# Shaping a minibinder against a fungal MPN domain-containing protein

The target is an MPN domain-containing protein from fungi.

Target sequence: MRLPHVLQEQFLSLARPNTLKNIETCGILAGNLKNNVLTITTLILPKQTGTSDTCSTENEEDLFEFQNKHDLLTFGWIHTHPTQSCFLSSVDLHTHCSYQLMLPEAIAIVCSPSQTPNFGIFRLTDPPGLDIISTCRAERAFHTHPDKPIYTDASDTGFIEMINFDVNVVDLR

Starting binder sequence: REAIKQFFRDDLNDVLAAIKDPNATDAEKEAAAQRFQDALDRYGSQVEPDFARKEEIKYAQLRSLIR

Here is the predicted structure of the unmutated complex.
């Protein structure tokens, strides 16, 4: 998967008003497929509701309709942790599980501007993380999972290629 | 080949229309999704691989909205 270098900087700039209020911001990583190569070209900021530790997208049907009209595929998601470290919470793992079930290559990007490291690109392990999360029926939003490596740094797989490419921003908030 | 591609685009739009219809039942939405899946299974090999894969990705995302 090809990822623009400027993505982190652009997303943090767009998220800054909410980050200053300790509110999470989320975005959709979208792009095109050519010759079996996935390229993230577009950052979509959907209509959303954030808290200090969650972010929910709204009007997902309208989001899909927009993407379909513009021939944009969803390749993952990105969100901020305004004050938290760079990790995937139990809520984040369940959210990403949905993305990764739809597309094996899907990635989750976390931006933690007040922490070190301040940026991470993650995926569920497959196996065992995808199976563990997809079969998890815990009713509490924040809960524990088995003591196994559930997710990993997606860049360690040699899966991510950083490119010197501008990102298109679509702000639907 | 182009006719088949338009057929897929039309079927995908039918699924989206059903999902957005406030009067459509979950069963009606699922039936529309199944028609697209059936078309993909029957004709997916008759179009370019990139096109077929893009439609599969779009379908997976759209189907997640039914639930």
């Amino acid at each position: 998967m090809r990822l623009p270098h400027v993505l982190q900087e652009q997303f943090l700039s767009l998220a800054r008003p909410n980050t200053l209020k300790n509110i999470e911001t989320c975005g959709i990583l979208a792009g095109n497929l050519k010759n079996n190569v996935l390229t993230i070209t577009t950052l979509i900021l959907p209509k959303q509701t954030g808290t200090s530790d969650t972010c929910s997208t709204e009007n997902e049907e309208d989001l899909f309709e927009f993407q379909n009209k513009h021939d944009l595929l969803t390749f993952g998601w990105i969100h901020t942790h305004p004050t938290q470290s760079c990790f995937l919470s139990s809520v984040d793992l369940h959210t990403h599980c949905s993305y990764q079930l739809m597309l094996p290559e899907a990635i989750a990007i976390v931006c933690s501007p007040s922490q070190t490291p301040n940026f991470g690109i993650f995926r569920l392990t497959d196996p065992p993380g995808l199976d563990i999360i997809s079969t998890c029926r815990a009713e509490r939003a924040f809960h524990t999972h088995p003591d196994k490596p559930i997710y990993t740094d997606a860049s360690d797989t040699g899966f991510i290629e950083m490119i010197n490419f501008d990102v298109n921003v679509v702000d639907l908030r | 080949r182009e006719a088949i591609k338009q057929f897929f685009r039309d079927d995908l739009n039918d699924v989206l229309a059903a999902i957005k219809d406030p009067n459509a039942t979950d069963a009606e939405k699922e039936a529309a999704a199944q028609r697209f899946q059936d078309a993909l299974d029957r004709y997916g090999s008759q179009v370019e691989p990139d096109f077929a894969r893009k439609e599969e990705i779009k379908y997976a995302q759209l189907r997640s909205l039914i639930r």

All structures and binding outcomes here are computational estimates, and none has been measured.

## Around the target's F64

Round 1 changes the binder from L to T at position 12 and L to W at position 62. Predicted binding is weaker. Binder L62 originally rests against target F64, while L12 only grazes target F64 and N68. The variant cannot be placed reliably, so crowding by tryptophan is just one possible cause. The starting design remains the template, the best design so far.

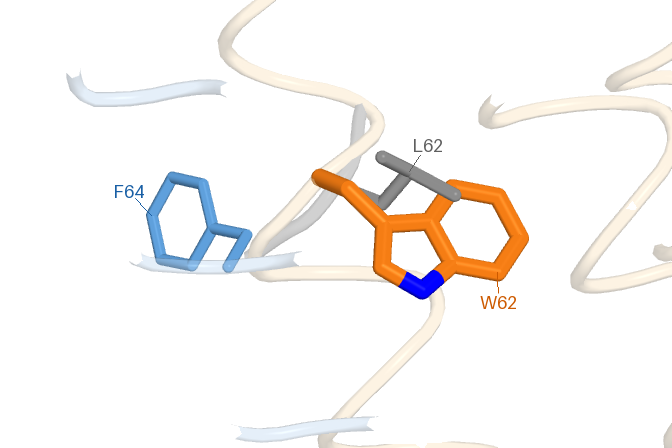
L to W at position 62 is shown with target F64, with the old side chain gray, the new one orange and the target blue. Throughout, dashed lines are the polar contacts of just the one model drawn; some don't hold up in repeat predictions, and the text doesn't count them.

Round 2 tries L to V at position 12 and Q to H at position 61. The predicted effect is strongly positive, and this variant becomes the template. Binder V12 now packs against target F64. Binder H61 retains contact with target F64 and M102 but gives up glutamine's hydrogen bonds to Q67 and T74. Elsewhere, binder S64 reaches target M102, binder K58 loses its salt bridge to target D71, and binder L65 leaves target E61. Better nonpolar packing may outweigh these losses, though neither substitution can be credited alone.

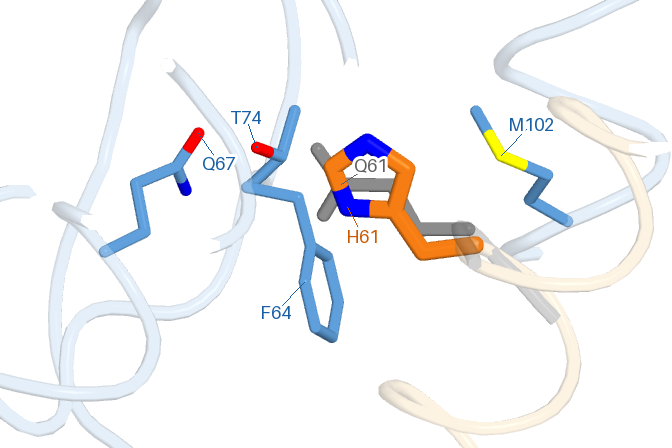
Q to H at position 61 is shown with target F64, Q67, T74 and M102.

## Charged contacts and the outer surface

In round 3, K to E at position 20 and R to S at position 53 make predicted binding much weaker. In the template, K20 forms salt bridges with target D62 and E65, and R53 forms one with target E105. The variant has no dependable modelled placement, but removing two positive charges and adding a negative one plausibly suits these acidic patches poorly.

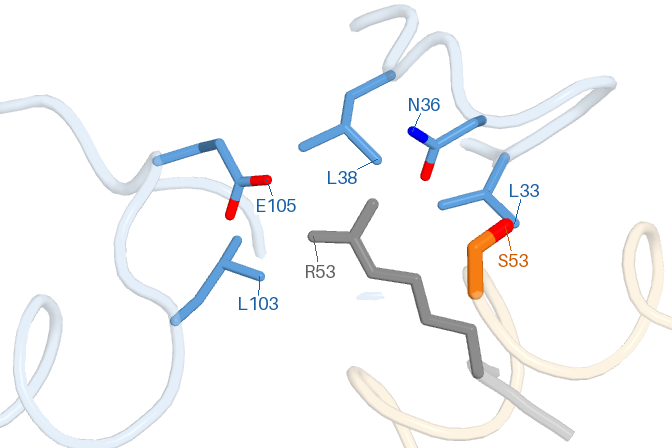
R to S at position 53, overlaid on the template's pose, is shown with target L33, N36 and E105.

Round 4 introduces D to L at position 26 and Y to L at position 59. Predicted binding is stronger, and both substitutions enter the template. Neither position touches the target consistently, before or after, so any influence is presumably indirect. Binder L65 regains target E61 and binder R67 forms a salt bridge with target E60, while binder D50 loses contact with target L33.

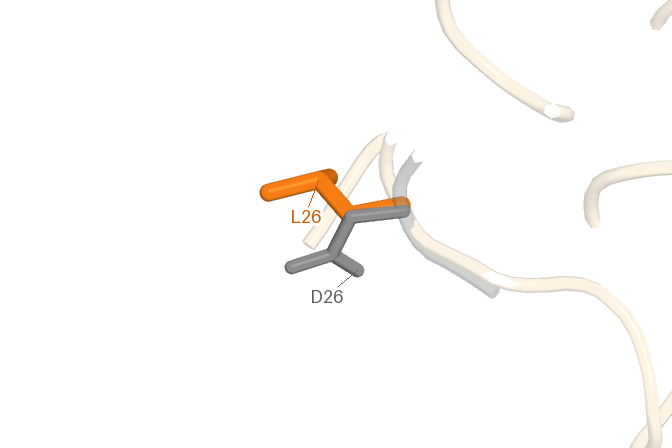
D to L at position 26 is shown, with no target residue near enough to draw.

## The hydrophobic center and its borders

Round 5 pairs I to D at position 57 with H to I at position 61, and the predicted effect is strongly negative. Binder I57 lies against target L73 and L103, whereas aspartate merely brushes M102. Binder I61 keeps histidine's partners, but binder K58 and L65 lose target L73 and F64, respectively. Placing a charge beside two leucines is a likely cost, although the pair does not isolate it.

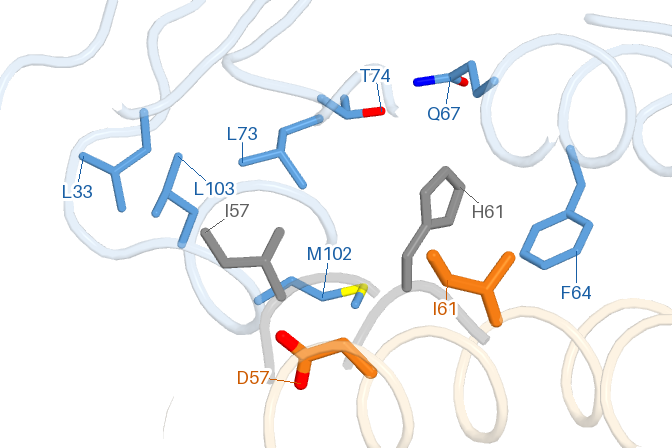
I to D at position 57 and H to I at position 61 appear with target F64, L73, M102 and L103.

For round 6, the substitutions are L to H at position 16 and K to M at position 54. Predicted binding weakens. Binder H16 still meets target F64 and E65 and adds a hydrogen bond to the backbone of E61, while binder M54 keeps target L33 and L73. The contacts do not explain the decline, though partly burying a polar histidine could cost more than its bond repays.

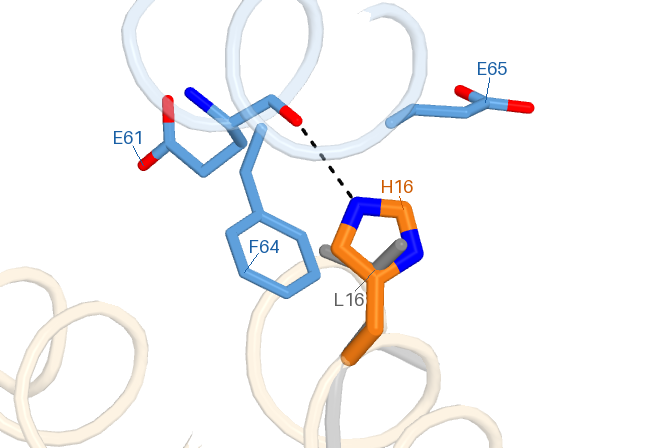
L to H at position 16 is shown with target E61, F64 and E65.

Round 7 makes A to F at position 60 and L to H at position 65, giving much weaker predicted binding. Binder F60 touches target M102 just as alanine does, gaining no partner for its bulk. Binder L65 spans target E60, E61 and F64, but histidine retains only E60, which suggests a poorer fit along this target helix.

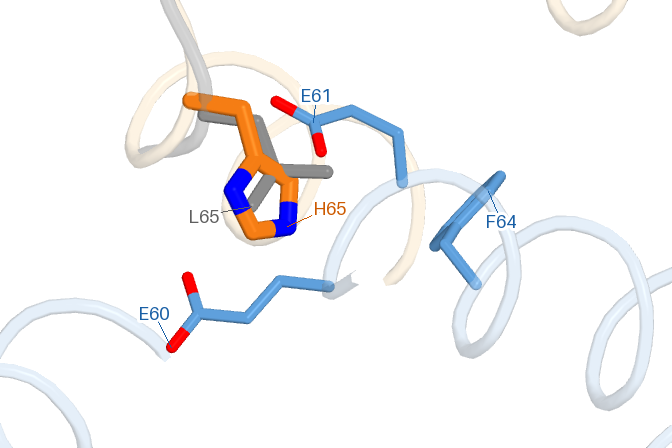
L to H at position 65 is shown with target E60, E61 and F64.

With N to D at position 13 and K to R at position 29, round 8 leaves predicted binding about the same. Either residue at binder position 13 only skims target N68, and position 29 makes no lasting contact. The template stays as it is.

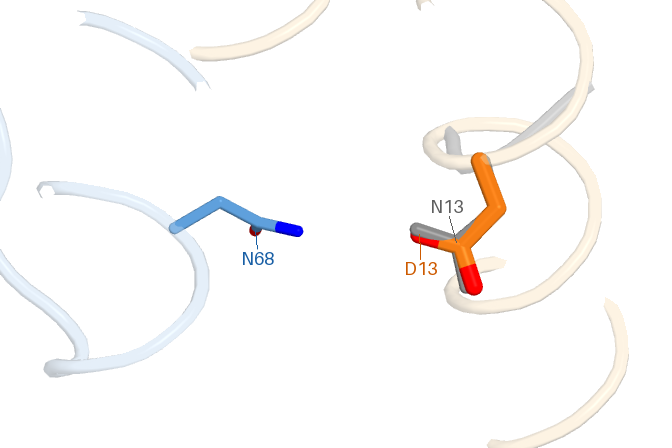
N to D at position 13 is shown beside target N68.

## Along the binder's third helix

Round 9 combines R to Y at position 53 with L to V at position 65. The predicted effect is large and negative. Binder Y53 stays against target L33 but lacks arginine's hydrogen bond to N36 and salt bridge to E105. The shorter binder V65 no longer reaches target F64, and binder R67 loses its bridge to target E60. Both ends of the helix may therefore contribute.

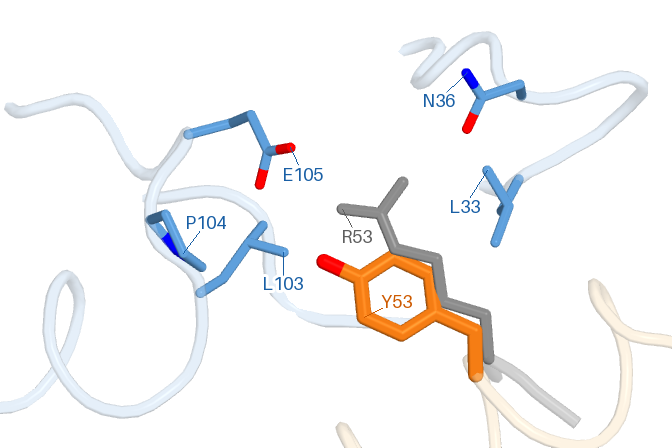
R to Y at position 53 is shown with target L33, N36 and E105.

In round 10, R to G at position 53 comes with L to R at position 65, and predicted binding is far weaker. Binder G53 has no side chain and hardly meets target L33, although binder D50 picks up that contact. Binder R65 forms a salt bridge with target E60 but loses E61 and F64. Binder R67 gives up its own bridge to E60, and binder K58 leaves target F64. The new charge pair thus seems only to replace an existing one, at the expense of packing.

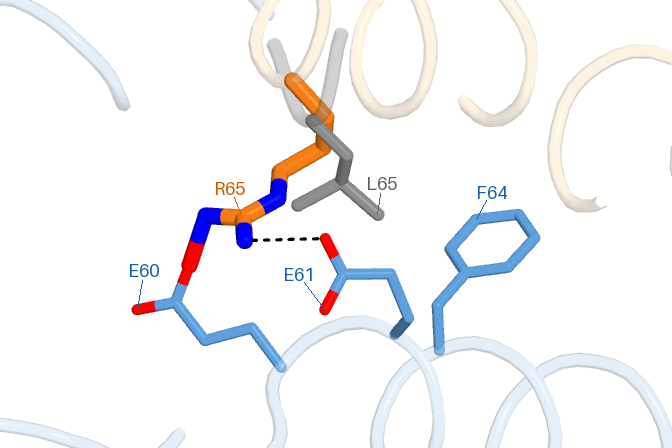
L to R at position 65 is shown with target E60, E61 and F64.

Round 11 tests K to R at position 29 and E to M at position 56. The predicted effect is roughly neutral, so neither is kept. Both positions remain without steady target partners. Binder R67 loses its salt bridge to target E60, suggesting that this bridge contributes little.

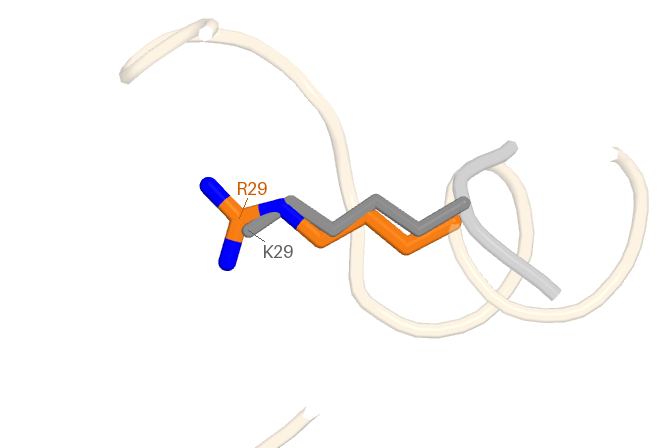
K to R at position 29 is shown, with no target residue close enough to include.

Round 12 brings D to N at position 50 and R to L at position 53, with a negative predicted effect. Binder D50 touches target K34 and hydrogen-bonds to the backbone of N35 and N36; asparagine instead touches L33 and bonds only to N36. Binder L53 preserves packing against target L33 but cannot make arginine's polar contacts. This edge of the target appears to need more than nonpolar contact.

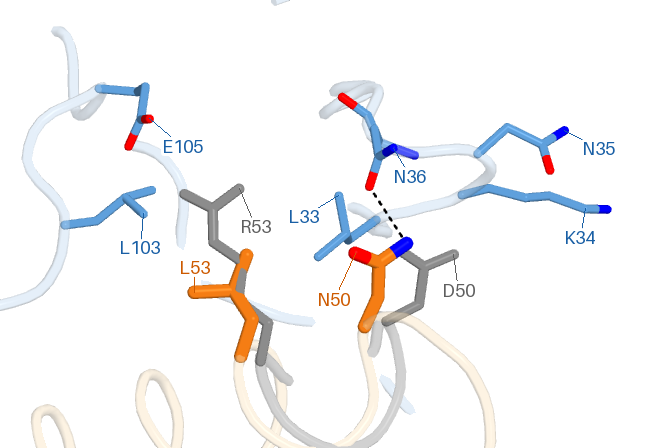
D to N at position 50 and R to L at position 53 appear with target L33, K34, N35, N36 and E105.

A to Q at position 60 and L to I at position 62 follow in round 13. Predicted binding is weaker. The new residues keep their respective target partners, M102 and F64, but binder K58 trades its contact with target F64 for a salt bridge to D71. Isoleucine branches closer to the backbone than leucine, which may disturb packing around the aromatic ring.

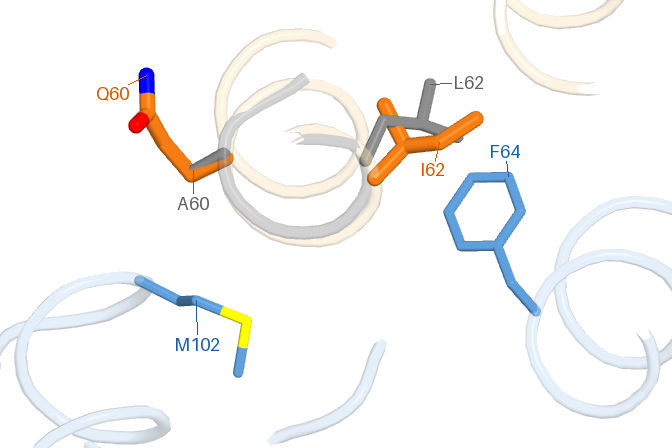
A to Q at position 60 and L to I at position 62 appear with target F64 and M102.

## The first helix and surrounding positions

Round 14 changes K to S at position 20 and L to V at position 62, and the predicted effect is sharply negative. Binder S20 loses lysine's salt bridges to target D62 and E65. Binder V62 still touches target F64, while binder K58 again swaps F64 for target D71. Lost charge pairing and an altered shape at position 62 could both be responsible.

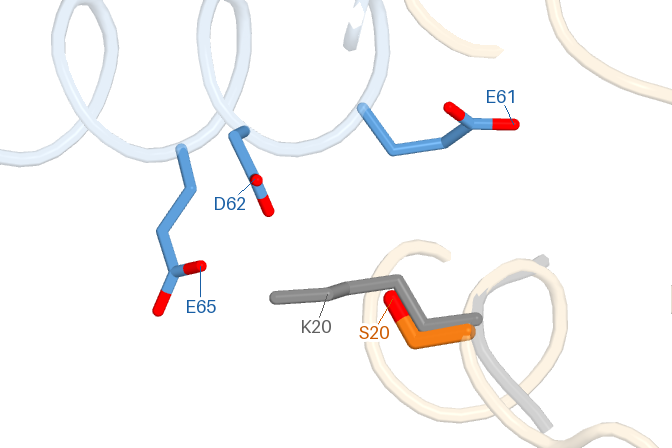
K to S at position 20 is shown with target E61, D62 and E65.

Round 15 tries R to S at position 1 and F to L at position 7. The predicted effect is positive, and the template takes both substitutions. Neither position has a steady target contact in either design, so the interface contacts leave this gain unexplained.

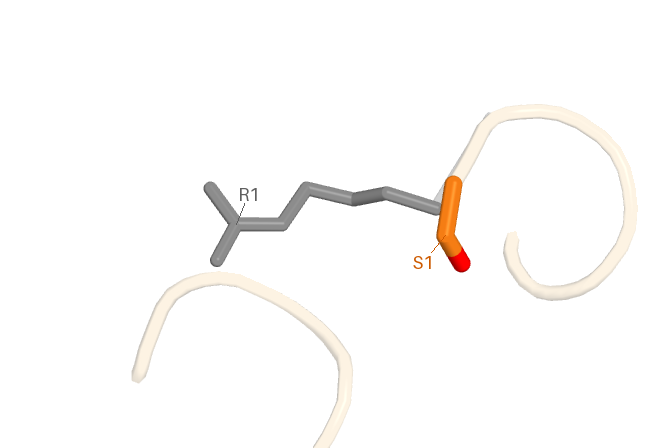
R to S at position 1 is shown, with no target residue near enough to draw.

In round 16, K to R at position 29 and S to D at position 45 leave predicted binding essentially unchanged. Both lie in the binder's second helix, and neither engages the target consistently before or after. They are not carried forward.

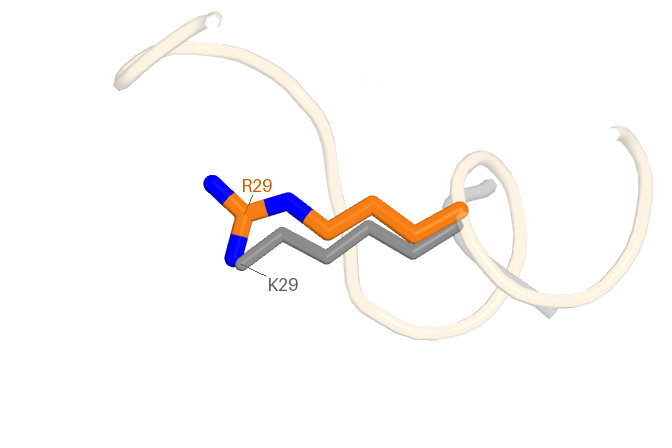
K to R at position 29 is shown, with no target residue within drawing range.

Round 17 pairs I to P at position 19 with R to D at position 53. Predicted binding is much weaker. Binder P19 keeps the contact with target E61, though proline can distort a helix. Binder D53 scarcely reaches target L33 and loses the bonds to N36 and E105, and its negative charge may repel that glutamate.

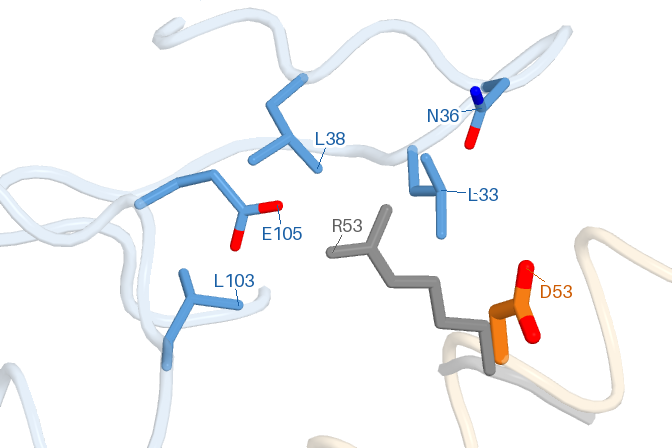
R to D at position 53 is shown with target L33, N36 and E105.

## The interface as a whole

The best design is the template from round 15, whose predicted binding is much stronger than that of the start. It carries S1, L7, V12, L26, L59 and H61.

Final binder sequence: SEAIKQLFRDDVNDVLAAIKDPNATLAEKEAAAQRFQDALDRYGSQVEPDFARKEEIKLAHLRSLIR

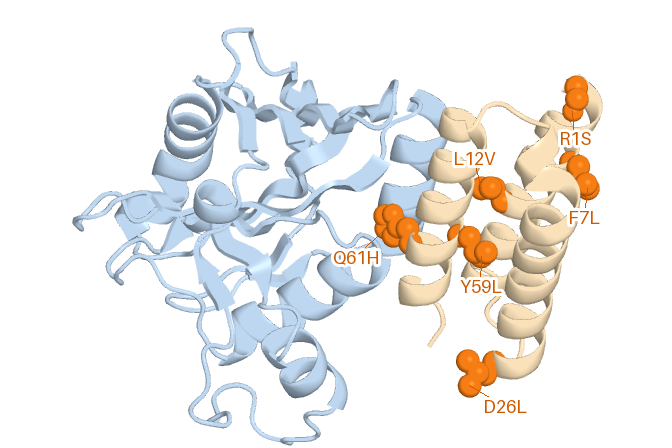
The final complex is shown with the target pale blue, the binder pale orange and side chains that differ from the start as orange spheres.

The predictions favor a binder that surrounds target F64 with closely fitting side chains: V12, L16, K58, H61 and L62. Beside these, nonpolar I57 covers target L73 and L103, small A60 and S64 meet target M102, and L65 lies along target E60 and E61. At the edges, the favored binder residues are charged: K20 for target D62 and E65, R53 for target N36 and E105, and D50 for the backbone of the target's N35 and N36 loop.

Because substitutions come in pairs, preferences at single positions remain inferences. Still, the predictions argue against removing the positive charges at binder positions 20 and 53, putting a charge at 57, enlarging 60, or replacing the leucines at 16, 62 and 65. They favor preserving packing over adding an isolated polar bond, and they leave room for gains at positions outside the interface.